Mutations in a minibinder against a Streptomyces AraC-type ligand-binding domain

A site that combines nonpolar side chains, open backbone groups and positive charge poses a mixed chemical problem. A binder has to cover the greasy surface with side chains of matching shape without stranding the polar groups around it. The target here, a Streptomyces protein containing the ligand-binding domain of an AraC-type helix-turn-helix transcription regulator, presented such a site: strands rich in leucine, isoleucine and valine, bordered by loops and helical segments that carried several arginines.

Target sequence, possibly a single domain of the protein: MLLLDTATVPRADRAEAFHHALTHASVPNRIVHEEPGTGIQARMDLWRIGALDLFTSHNTGFKLTRTARHVRQESRPIVAVALQNRGVGRAEIDGKHGLVGPDDVYLFNEMTPREFGWTGKGAAQAILIDFDRLGLPMEILRNTTFRLRRCLIW

Starting design, a minibinder of 79 residues: HKTRKEIARIKPAVLLRIVRRFGKDMPGATKKEAKAMLDFLIAIFKAIKADPAFVENDDSKEVARLLKKYKKEIDARPN

Computed backbone of the complex, before any changes:
Amino acid sequence: MLLLDTATVPRADRAEAFHHALTHASVPNRIVHEEPGTGIQARMDLWRIGALDLFTSHNTGFKLTRTARHVRQESRPIVAVALQNRGVGRAEIDGKHGLVGPDDVYLFNEMTPREFGWTGKGAAQAILIDFDRLGLPMEILRNTTFRLRRCLIW
Amino acid sequence: HKTRKEIARIKPAVLLRIVRRFGKDMPGATKKEAKAMLDFLIAIFKAIKADPAFVENDDSKEVARLLKKYKKEIDARPN
């Protein structure tokens, strides 16, 4: 299902539409665009199949910040398996930085503050699921940030 | 601390649980929706296998079996 196509959104409204679409697909985050005036382009699709969400996005440069306040206000044990399709994602968790290149798979969760984004046009896909529905020990959830270790410096 | 082998096992283990949940939930989806999710699960598994750290194990074998099974089931569904 189409969630957002900025081609049908007035340029002045695109930043807000982008923010609302991302919030609807997952959780609240702070979004900063590389070119907020006239440079925002995005296409987002969301597929919901029971407990599984498939989110896809093709968009211009941005940075997403999930703050400690966001986590406190809406704490959900969501785990994601993500694939970078285009561009290089820049991730930061606990002061550690990492790069996610094209066709890299990484795990993250929405209970840990983080930053993620890219410059220029990029694309990514993710499956999101409530971790409680996976039947795995909570230790696996904590290790999602450890999973990013090979992509992080420090 | 996790060794490199222990870290490499996490991705197939998580993917297996997601693929099993997909198998449970996909009968309630349209063919188009189920195919979109399946195609992505296949892409994730291909990317996991392409990682130099990947070592085949029971979880990755079961992922392969289930993805093949579900592809056949979905392809057979009426539109």
């Amino acid at each position: 299902m189409l969630l957002l196509d900025t081609a049908t959104v007035p340029r002045a409204d695109r930043a807000e539409a982008f923010h609302h679409a991302l919030t609807h697909a997952s959780v609240p985050n702070r979004i900063v665009h590389e070119e907020p005036g006239t440079g925002i382009q995005a296409r987002m699709d969301l597929w919901r199949i029971g407990a599984l969400d498939l989110f896809t996005s093709h968009n211009t440069g941005f940075k997403l910040t999930r703050t400690a306040r966001h986590v406190r206000q809406e704490s959900r044990p969501i785990v994601a398996v993500a694939l970078q399709n285009r561009g290089v994602g820049r991730a930061e968790i606990d002061g550690k930085h990492g790069l996610v290149g094209p066709d890299d798979v990484y795990l993250f969760n929405e209970m840990t503050p983080r930053e993620f984004g890219w410059t220029g046009k990029g694309a990514a896909q993710a499956i999101l699921i409530d971790f409680d529905r996976l039947g795995l020990p909570m230790e696996i959830l904590r290790n999602t940030t450890f999973r990013l270790r090979r992509c992080l410096i420090w | 601390h996790k060794t490199r082998k222990e870290i490499a096992r996490i991705k197939p283990a998580v993917l297996l649980r997601i693929v099993r949940r997909f198998g449970k939930d996909m009968p309630g989806a349209t063919k188009k929706e189920a195919k979109a999710m399946l195609d992505f699960l296949i892409a994730i598994f291909k990317a996991i296998k392409a990682d130099p750290a990947f070592v085949e194990n029971d979880d990755s074998k079961e992922v392969a079996r289930l993805l093949k099974k579900y592809k056949k089931e979905i392809d057979a569904r009426p539109n």

All structures and outcomes below reflect a computational model's view of the interface, and none was measured in a laboratory.

The starting design met the target with two helices. From the first, binder Ile18, Arg21 and Phe22 gathered around target Leu52, while binder Lys11 and Asp25 formed hydrogen bonds to the target backbone. From the second, binder Met37, Phe40, Leu41 and Ile44 lay across the strands. Each variant was made by mutating the best binder so far, called the working design, and was judged against it.

1. Lys11Arg + Phe22Ser + Ala36Gly was predicted to be harmful and was not kept. Binder Lys11 had hydrogen-bonded to the backbone of target Val105 beside the like charge of target Arg147, binder Phe22 had rested on target Leu52, and binder Ala36 had grazed target Leu54. The variant could not be placed reliably, so its contacts were unknown. Arginine retains the positive charge, serine gives up a nonpolar ring and glycine tends to loosen a helix, but their effects could not be separated.

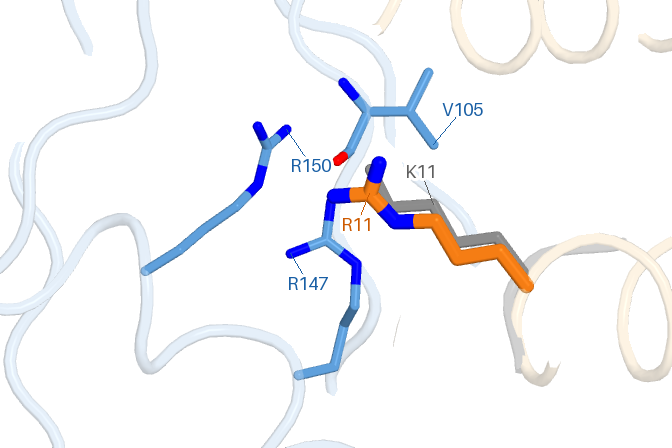
Lys11Arg, with the variant laid onto the earlier design's pose, showing the old side chain in gray, the new one in orange and target Val105, Arg147 and Arg150 in blue. The close-ups each come from a single predicted structure, whose polar contacts are dashed; the text follows the consensus of the predictions, so the two can differ.

2. With Ile7Asn + Phe22Asn + Leu41Gly, predicted binding was greatly reduced, and the starting design stayed in place. Binder Ile7 had brushed target Arg147, while binder Phe22 and Leu41 had covered target Leu52 and Ile127, respectively. No dependable arrangement of the complex emerged. Each mutation removed a hydrophobic side chain, so lost nonpolar packing was a plausible cause, although no single change could be blamed.

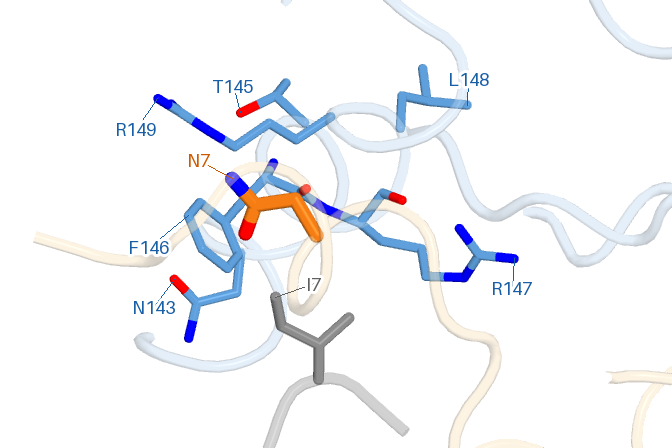
Ile7Asn, superimposed on the earlier design's pose, near target Phe146, Arg147, Leu148 and Arg149.

3. Phe22His alone was predicted to be strongly harmful and was discarded. Phenylalanine had lain against target Leu52, whereas the histidine variant had no well-defined position on the target. Histidine keeps a flat ring but is smaller and much more polar, which suggested that a ring alone was not enough beside this leucine.

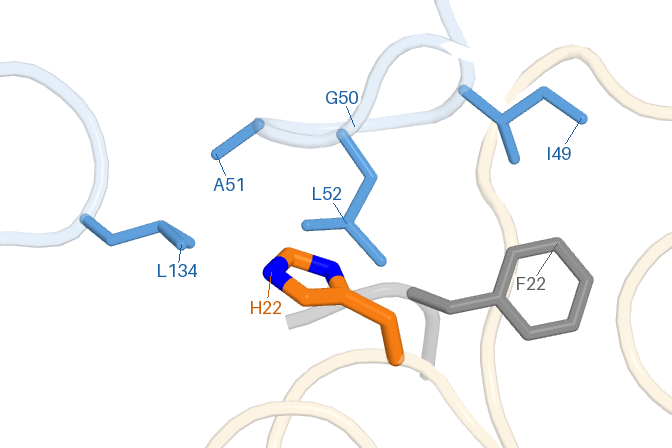
Phe22His with target Ile49, Gly50, Ala51, Leu52 and Leu134.

4. Ile18Arg + Ala29Val + Phe40Tyr sharply reduced predicted binding and was dropped. Binder Ile18 had sat among target Leu52, Val81 and Ile129, and binder Ala29 against target Ile49. Binder Phe40 had spanned target Leu54, Leu83, Gln125, Ala126 and Ile127. The modelled complex was too uncertain to supply new contacts. A charge in a nonpolar cluster, a bulkier loop residue or a hydroxyl pressed against the strands could each have been costly.

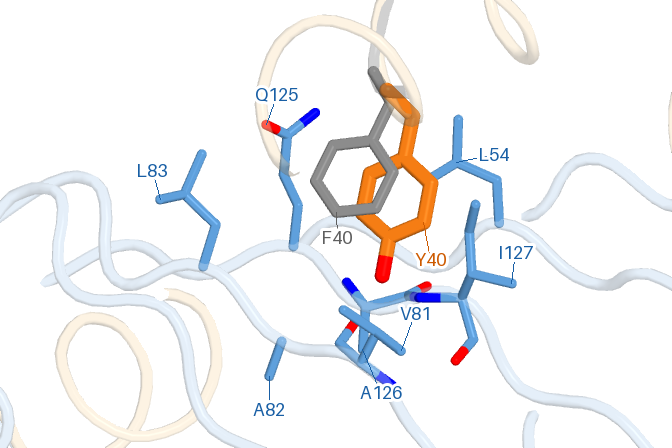
Phe40Tyr, overlaid on the earlier design's pose, with target Leu54, Val81, Leu83, Gln125 and Ile127.

5. Ile44Val greatly improved predicted binding, and this variant became the working design. Isoleucine had contacted target Val81, Leu83 and Val105. Valine, one carbon smaller, kept Val81 and Val105, and the binder shifted. Binder Ile7 reached target Tyr106 and binder Ile10 reached target Val81, while binder Ile18 left target Leu52 and Val81, and binder Arg21 left target Ile129. The smaller side chain may have let the helices settle more comfortably on the strands, though this exchange of contacts did not by itself explain so large a gain.

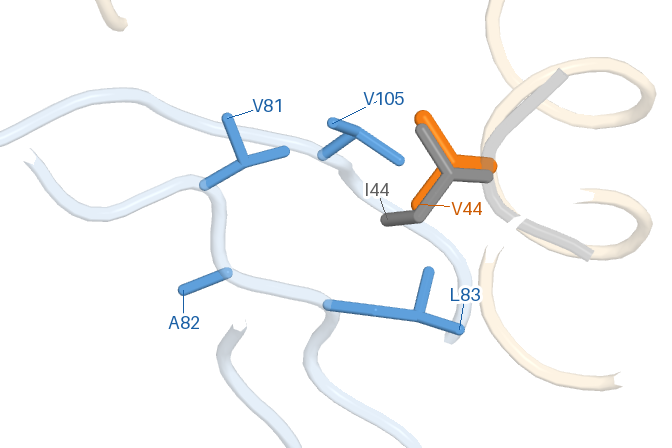
Ile44Val with target Val81, Ala82, Leu83 and Val105.

6. Lys11Tyr was predicted to be very harmful and was not carried forward. In the working design, binder Lys11 no longer had a consistent partner. Tyrosine lay against target Val105, Tyr106, Leu107 and Leu148 and hydrogen-bonded to the Leu107 backbone. The binder moved, however, and although its Ile18 regained target Val81, its Ile7 and Ile10 lost their recently acquired contacts. A good local fit may have come at the expense of the seating of the whole helix.

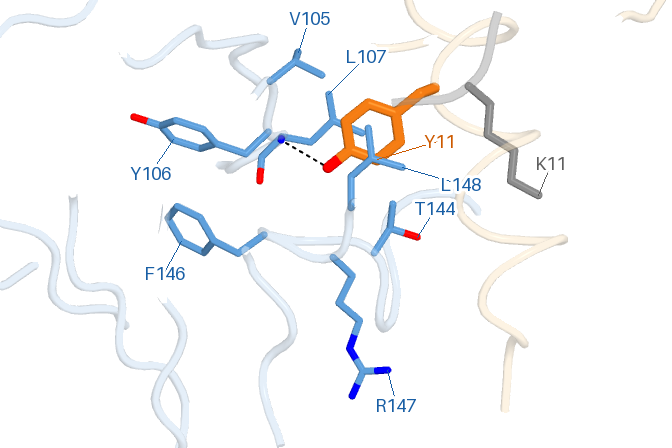
Lys11Tyr with target Val105, Tyr106, Leu107, Phe146 and Leu148.

7. Predicted binding was much reduced by Lys11Tyr + Ala50Ser + Pro78Lys, so the working design stood. Unlike the lysine, binder Tyr11 engaged target Val105, Tyr106 and Leu107, again with a hydrogen bond to the Leu107 backbone. Binder position 50 went from no lasting contact to skimming target Arg150, and position 78 had no regular partner before or after. As the binder shifted, its Ile7, Ile10 and Val44 lost target Tyr106, Val81 and Val105, respectively. The resemblance to variant 6 suggested that the added mutations had failed to offset the tyrosine.

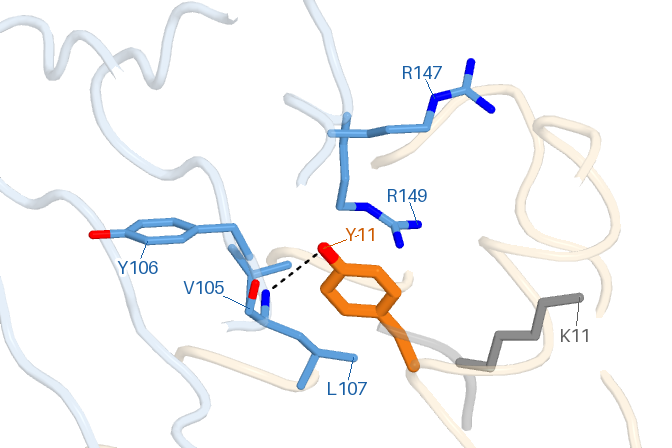
Lys11Tyr with target Val105, Tyr106, Leu107, Arg147 and Arg149.

8. Ala8Gly was predicted to be harmful and was set aside. Alanine had made only glancing contact with target Val105, Tyr106, Leu107 and Leu148. Glycine formed a hydrogen bond from backbone to backbone with target Arg147, and binder Ile18 gained target Ile129, but binder Ile7 lost target Tyr106 and binder Arg21 lost target Ala51. Those losses, or the flexibility that glycine brings to a helix, may have outweighed the new bond.

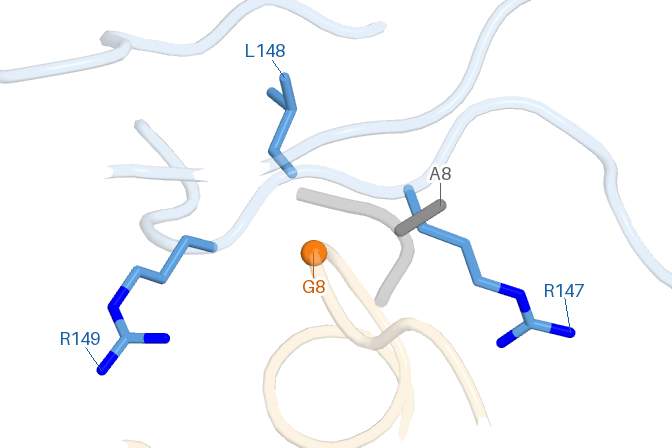
Ala8Gly with target Arg147, Leu148 and Arg149.

9. Phe22Thr caused a large reduction in predicted binding and was rejected. Where phenylalanine had pressed against target Leu52, threonine scarcely reached it. The binder changed position, separating its Ile7 from target Tyr106 and its Ala47 from target Val105. A short, partly polar side chain was probably unable to fill the space left by the ring.

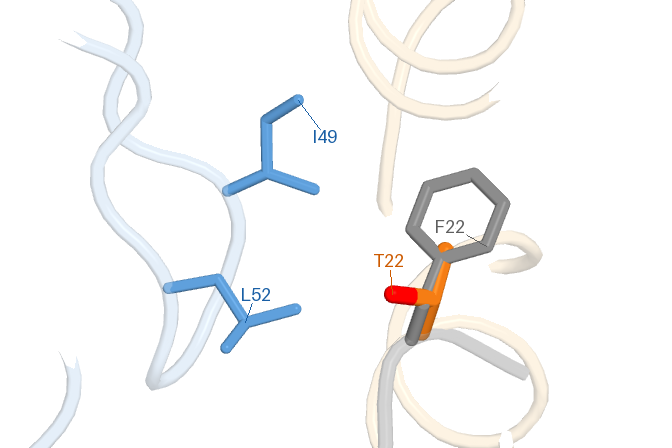
Phe22Thr with target Ile49 and Leu52.

10. Phe22Met was predicted to be strongly harmful, and phenylalanine was retained. Methionine preserved the contact with target Leu52, yet the binder shifted and its Ile7 lost target Tyr106. Hydrophobic character alone therefore seemed insufficient. Taken with the histidine and threonine results, this pointed to a need for a side chain at binder position 22 that was at once large, rigid and nonpolar.

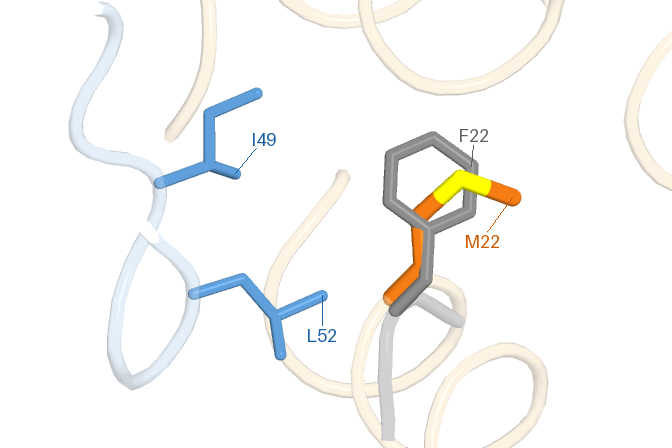
Phe22Met with target Ile49 and Leu52.

11. Arg21Gln was predicted to be helpful and joined Val44 in the working design. Arginine had contacted target Ala51 and Leu52 while holding its positive charge close to target Arg133. Glutamine kept both contacts and added target Ile129. Relief of charge repulsion was a likely reason for the gain. The binder also shifted, and its Ile7 and Ile10 lost target Tyr106 and Val81, so those contacts were evidently not essential and could not fully account for the earlier setbacks.

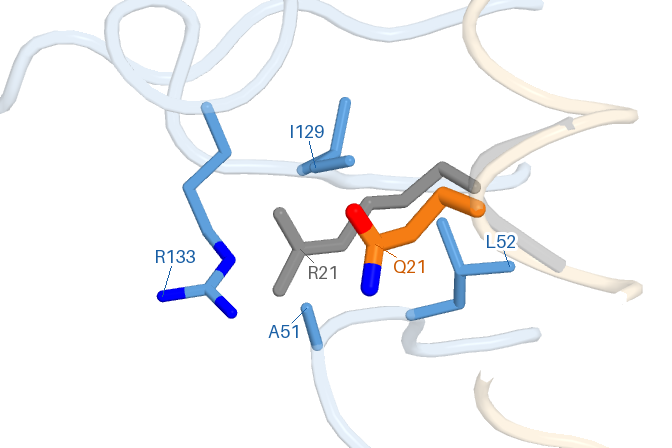
Arg21Gln with target Ala51, Leu52, Ile129 and Arg133.

12. After Asp25Ser, predicted binding was greatly reduced, and the mutation was not kept. Aspartate had lain along target Ile49 and Gly50 and formed a hydrogen bond with the backbone of target Ala51. Serine held only Ile49, and a new contact between binder Ile18 and target Leu52 did not compensate. Serine can form hydrogen bonds, but it was probably too short to replace the carboxylate at this loop.

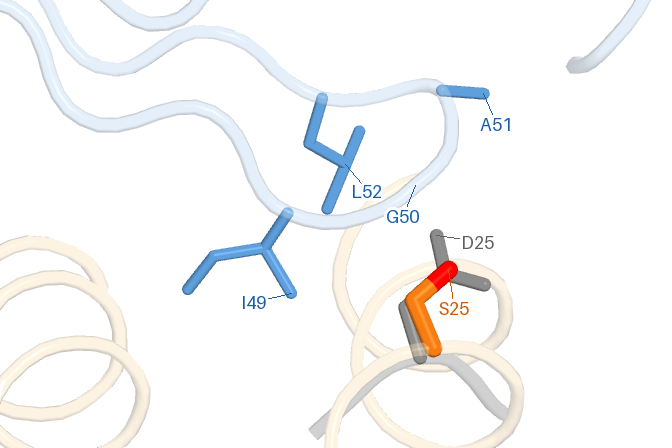
Asp25Ser with target Ile49, Gly50, Ala51 and Leu52.

13. Val14Ala was predicted to be very harmful, leaving the working design as it was. Valine had only lightly touched target Val81, Leu134 and Leu136. Alanine made no persistent contact, and binder Arg17 lost its hydrogen bond to the backbone of target Gly135. The penalty was large for such light contacts, perhaps because valine filled a nonpolar gap and helped to position the next turn of the helix.

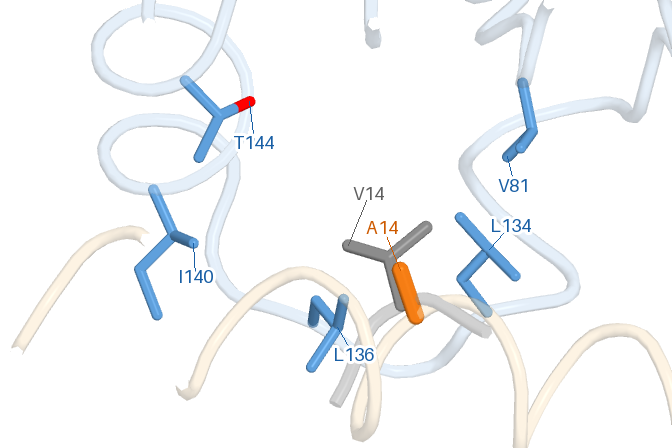
Val14Ala with target Val81, Leu134, Leu136, Ile140 and Thr144.

14. Lys11Tyr + Glu33Ala + Ala43Lys improved predicted binding, and all three mutations entered the working design. Binder Lys11 had by then been hydrogen-bonding to the backbone of target Val105 and leaning on target Leu107. Tyrosine covered target Val105, Tyr106, Leu107 and Leu148 and bonded to the backbones of both Leu107 and Phe146. Binder Ala33 kept the glutamate's contacts with target Trp47 and Ile49 without bringing a charge to them. Binder Lys43 grazed target Leu83, as alanine had, along with Asn85 and Gln125, and binder Val14 gained target Leu107. Tyrosine had fared badly in variants 6 and 7, so the difference could have come from the companion mutations or from the presence of binder Gln21. No variant isolated the cause.

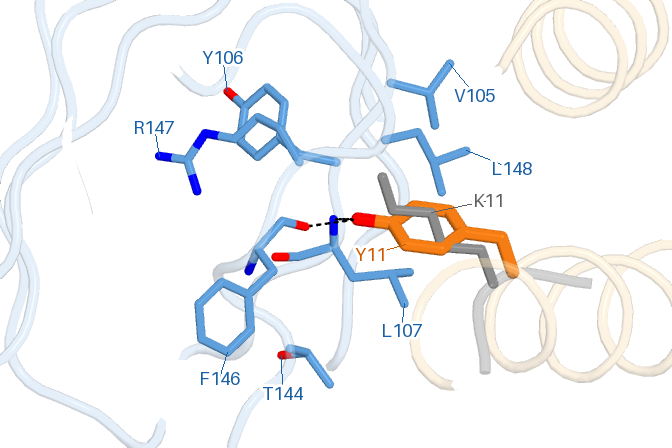
Lys11Tyr with target Val105, Tyr106, Leu107, Thr144, Phe146 and Leu148.

15. Arg4Asp + Arg17Met + Ile18Phe left predicted binding essentially unchanged and was not adopted. Binder position 4 lost its faint contact with target Leu148 and Arg149. Binder Arg17 had hydrogen-bonded to the backbones of target Leu134 and Gly135 and rested on Leu134 and Leu136, whereas methionine met target Phe131. Binder Phe18 kept the isoleucine's contacts with target Leu52 and Ile127 and added Ala80, Val81, Leu128 and Ile129. Broader nonpolar packing may have balanced the lost hydrogen bonds.

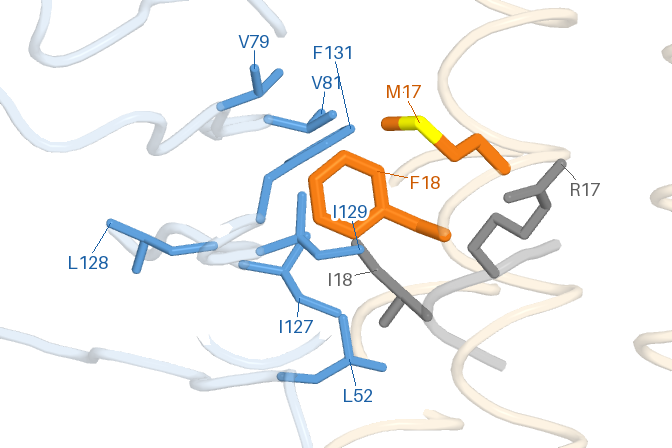
Ile18Phe and Arg17Met with target Leu52, Val81, Ile127, Ile129 and Phe131.

16. Met37Leu was predicted to be harmless but brought no clear gain, so methionine stayed. Leucine preserved the contacts with target Ile49, Leu52, Leu54 and Ile127 and added Trp47, while binder Ile10 reached target Thr144. This patch appeared to accept either aliphatic side chain, consistent with their similar size.

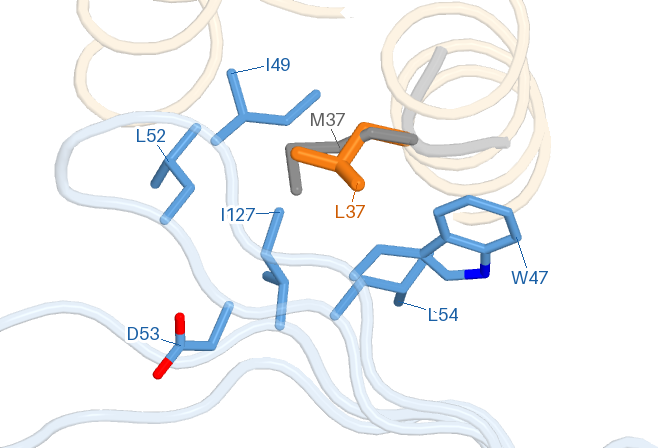
Met37Leu with target Trp47, Ile49, Leu52, Leu54 and Ile127.

17. With Arg4Gln, predicted binding was about unchanged, and the working design was retained. Arginine had just brushed target Leu148 and Arg149, whereas glutamine settled against Arg149. Binder Ile10 gained contact with target Thr144, and binder Tyr11 formed a hydrogen bond to that residue's backbone. These additions at the rim of the site apparently counted for little.

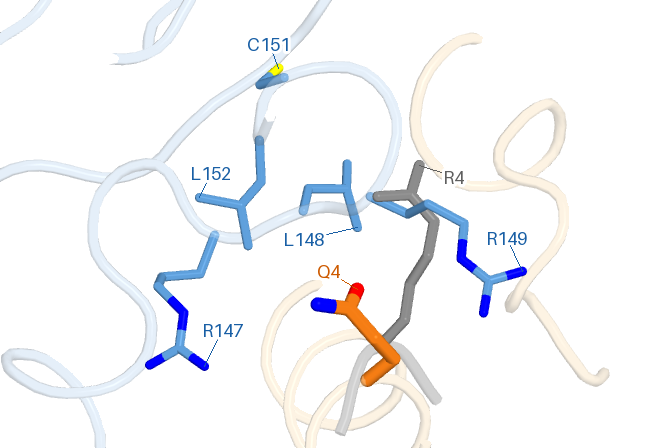
Arg4Gln with target Arg147, Leu148, Arg149, Cys151 and Leu152.

The best design overall was variant 14, which differed from the start by Lys11Tyr + Arg21Gln + Glu33Ala + Ala43Lys + Ile44Val. Its predicted binding was greatly improved over the starting design, and its interface was modelled with confidence.

Final sequence: HKTRKEIARIYPAVLLRIVRQFGKDMPGATKKAAKAMLDFLIKVFKAIKADPAFVENDDSKEVARLLKKYKKEIDARPN

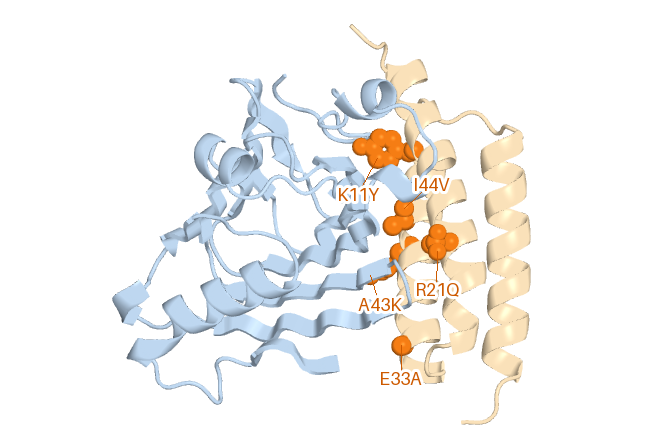
The whole final complex, with the target in pale blue, the binder in pale orange and the side chains that differ from the start as orange spheres.

The predictions favored a closely fitted nonpolar face over the target's strands. The clearest preferences on the binder were phenylalanine at 22 against target Leu52, valine over isoleucine at 44 against target Val81 and Val105, and valine over alanine at 14. Binder Ile18, Met37, Phe40 and Leu41 completed this face. Leucine served equally well at 37, and phenylalanine was tolerated at 18 in one combination, while the evidence for 40 and 41 rested on contacts and combined mutations.

Around that face, the predictions favored aspartate at binder position 25, reaching the backbone of target Ala51, and neutral glutamine at binder position 21, where arginine had sat near target Arg133. Binder Arg17 and Tyr11 also hydrogen-bonded to the target backbone, but the arginine was replaceable in one combination, and the tyrosine was favored only alongside binder Gln21, Ala33 and Lys43. The predictions argued against polar, small or flexible replacements for binder Phe22, against shortening positions 14 and 25, and against glycine at helical position 8. They also gave no reason to pursue extra contacts for their own sake, since the fit of the whole binder appeared to matter more.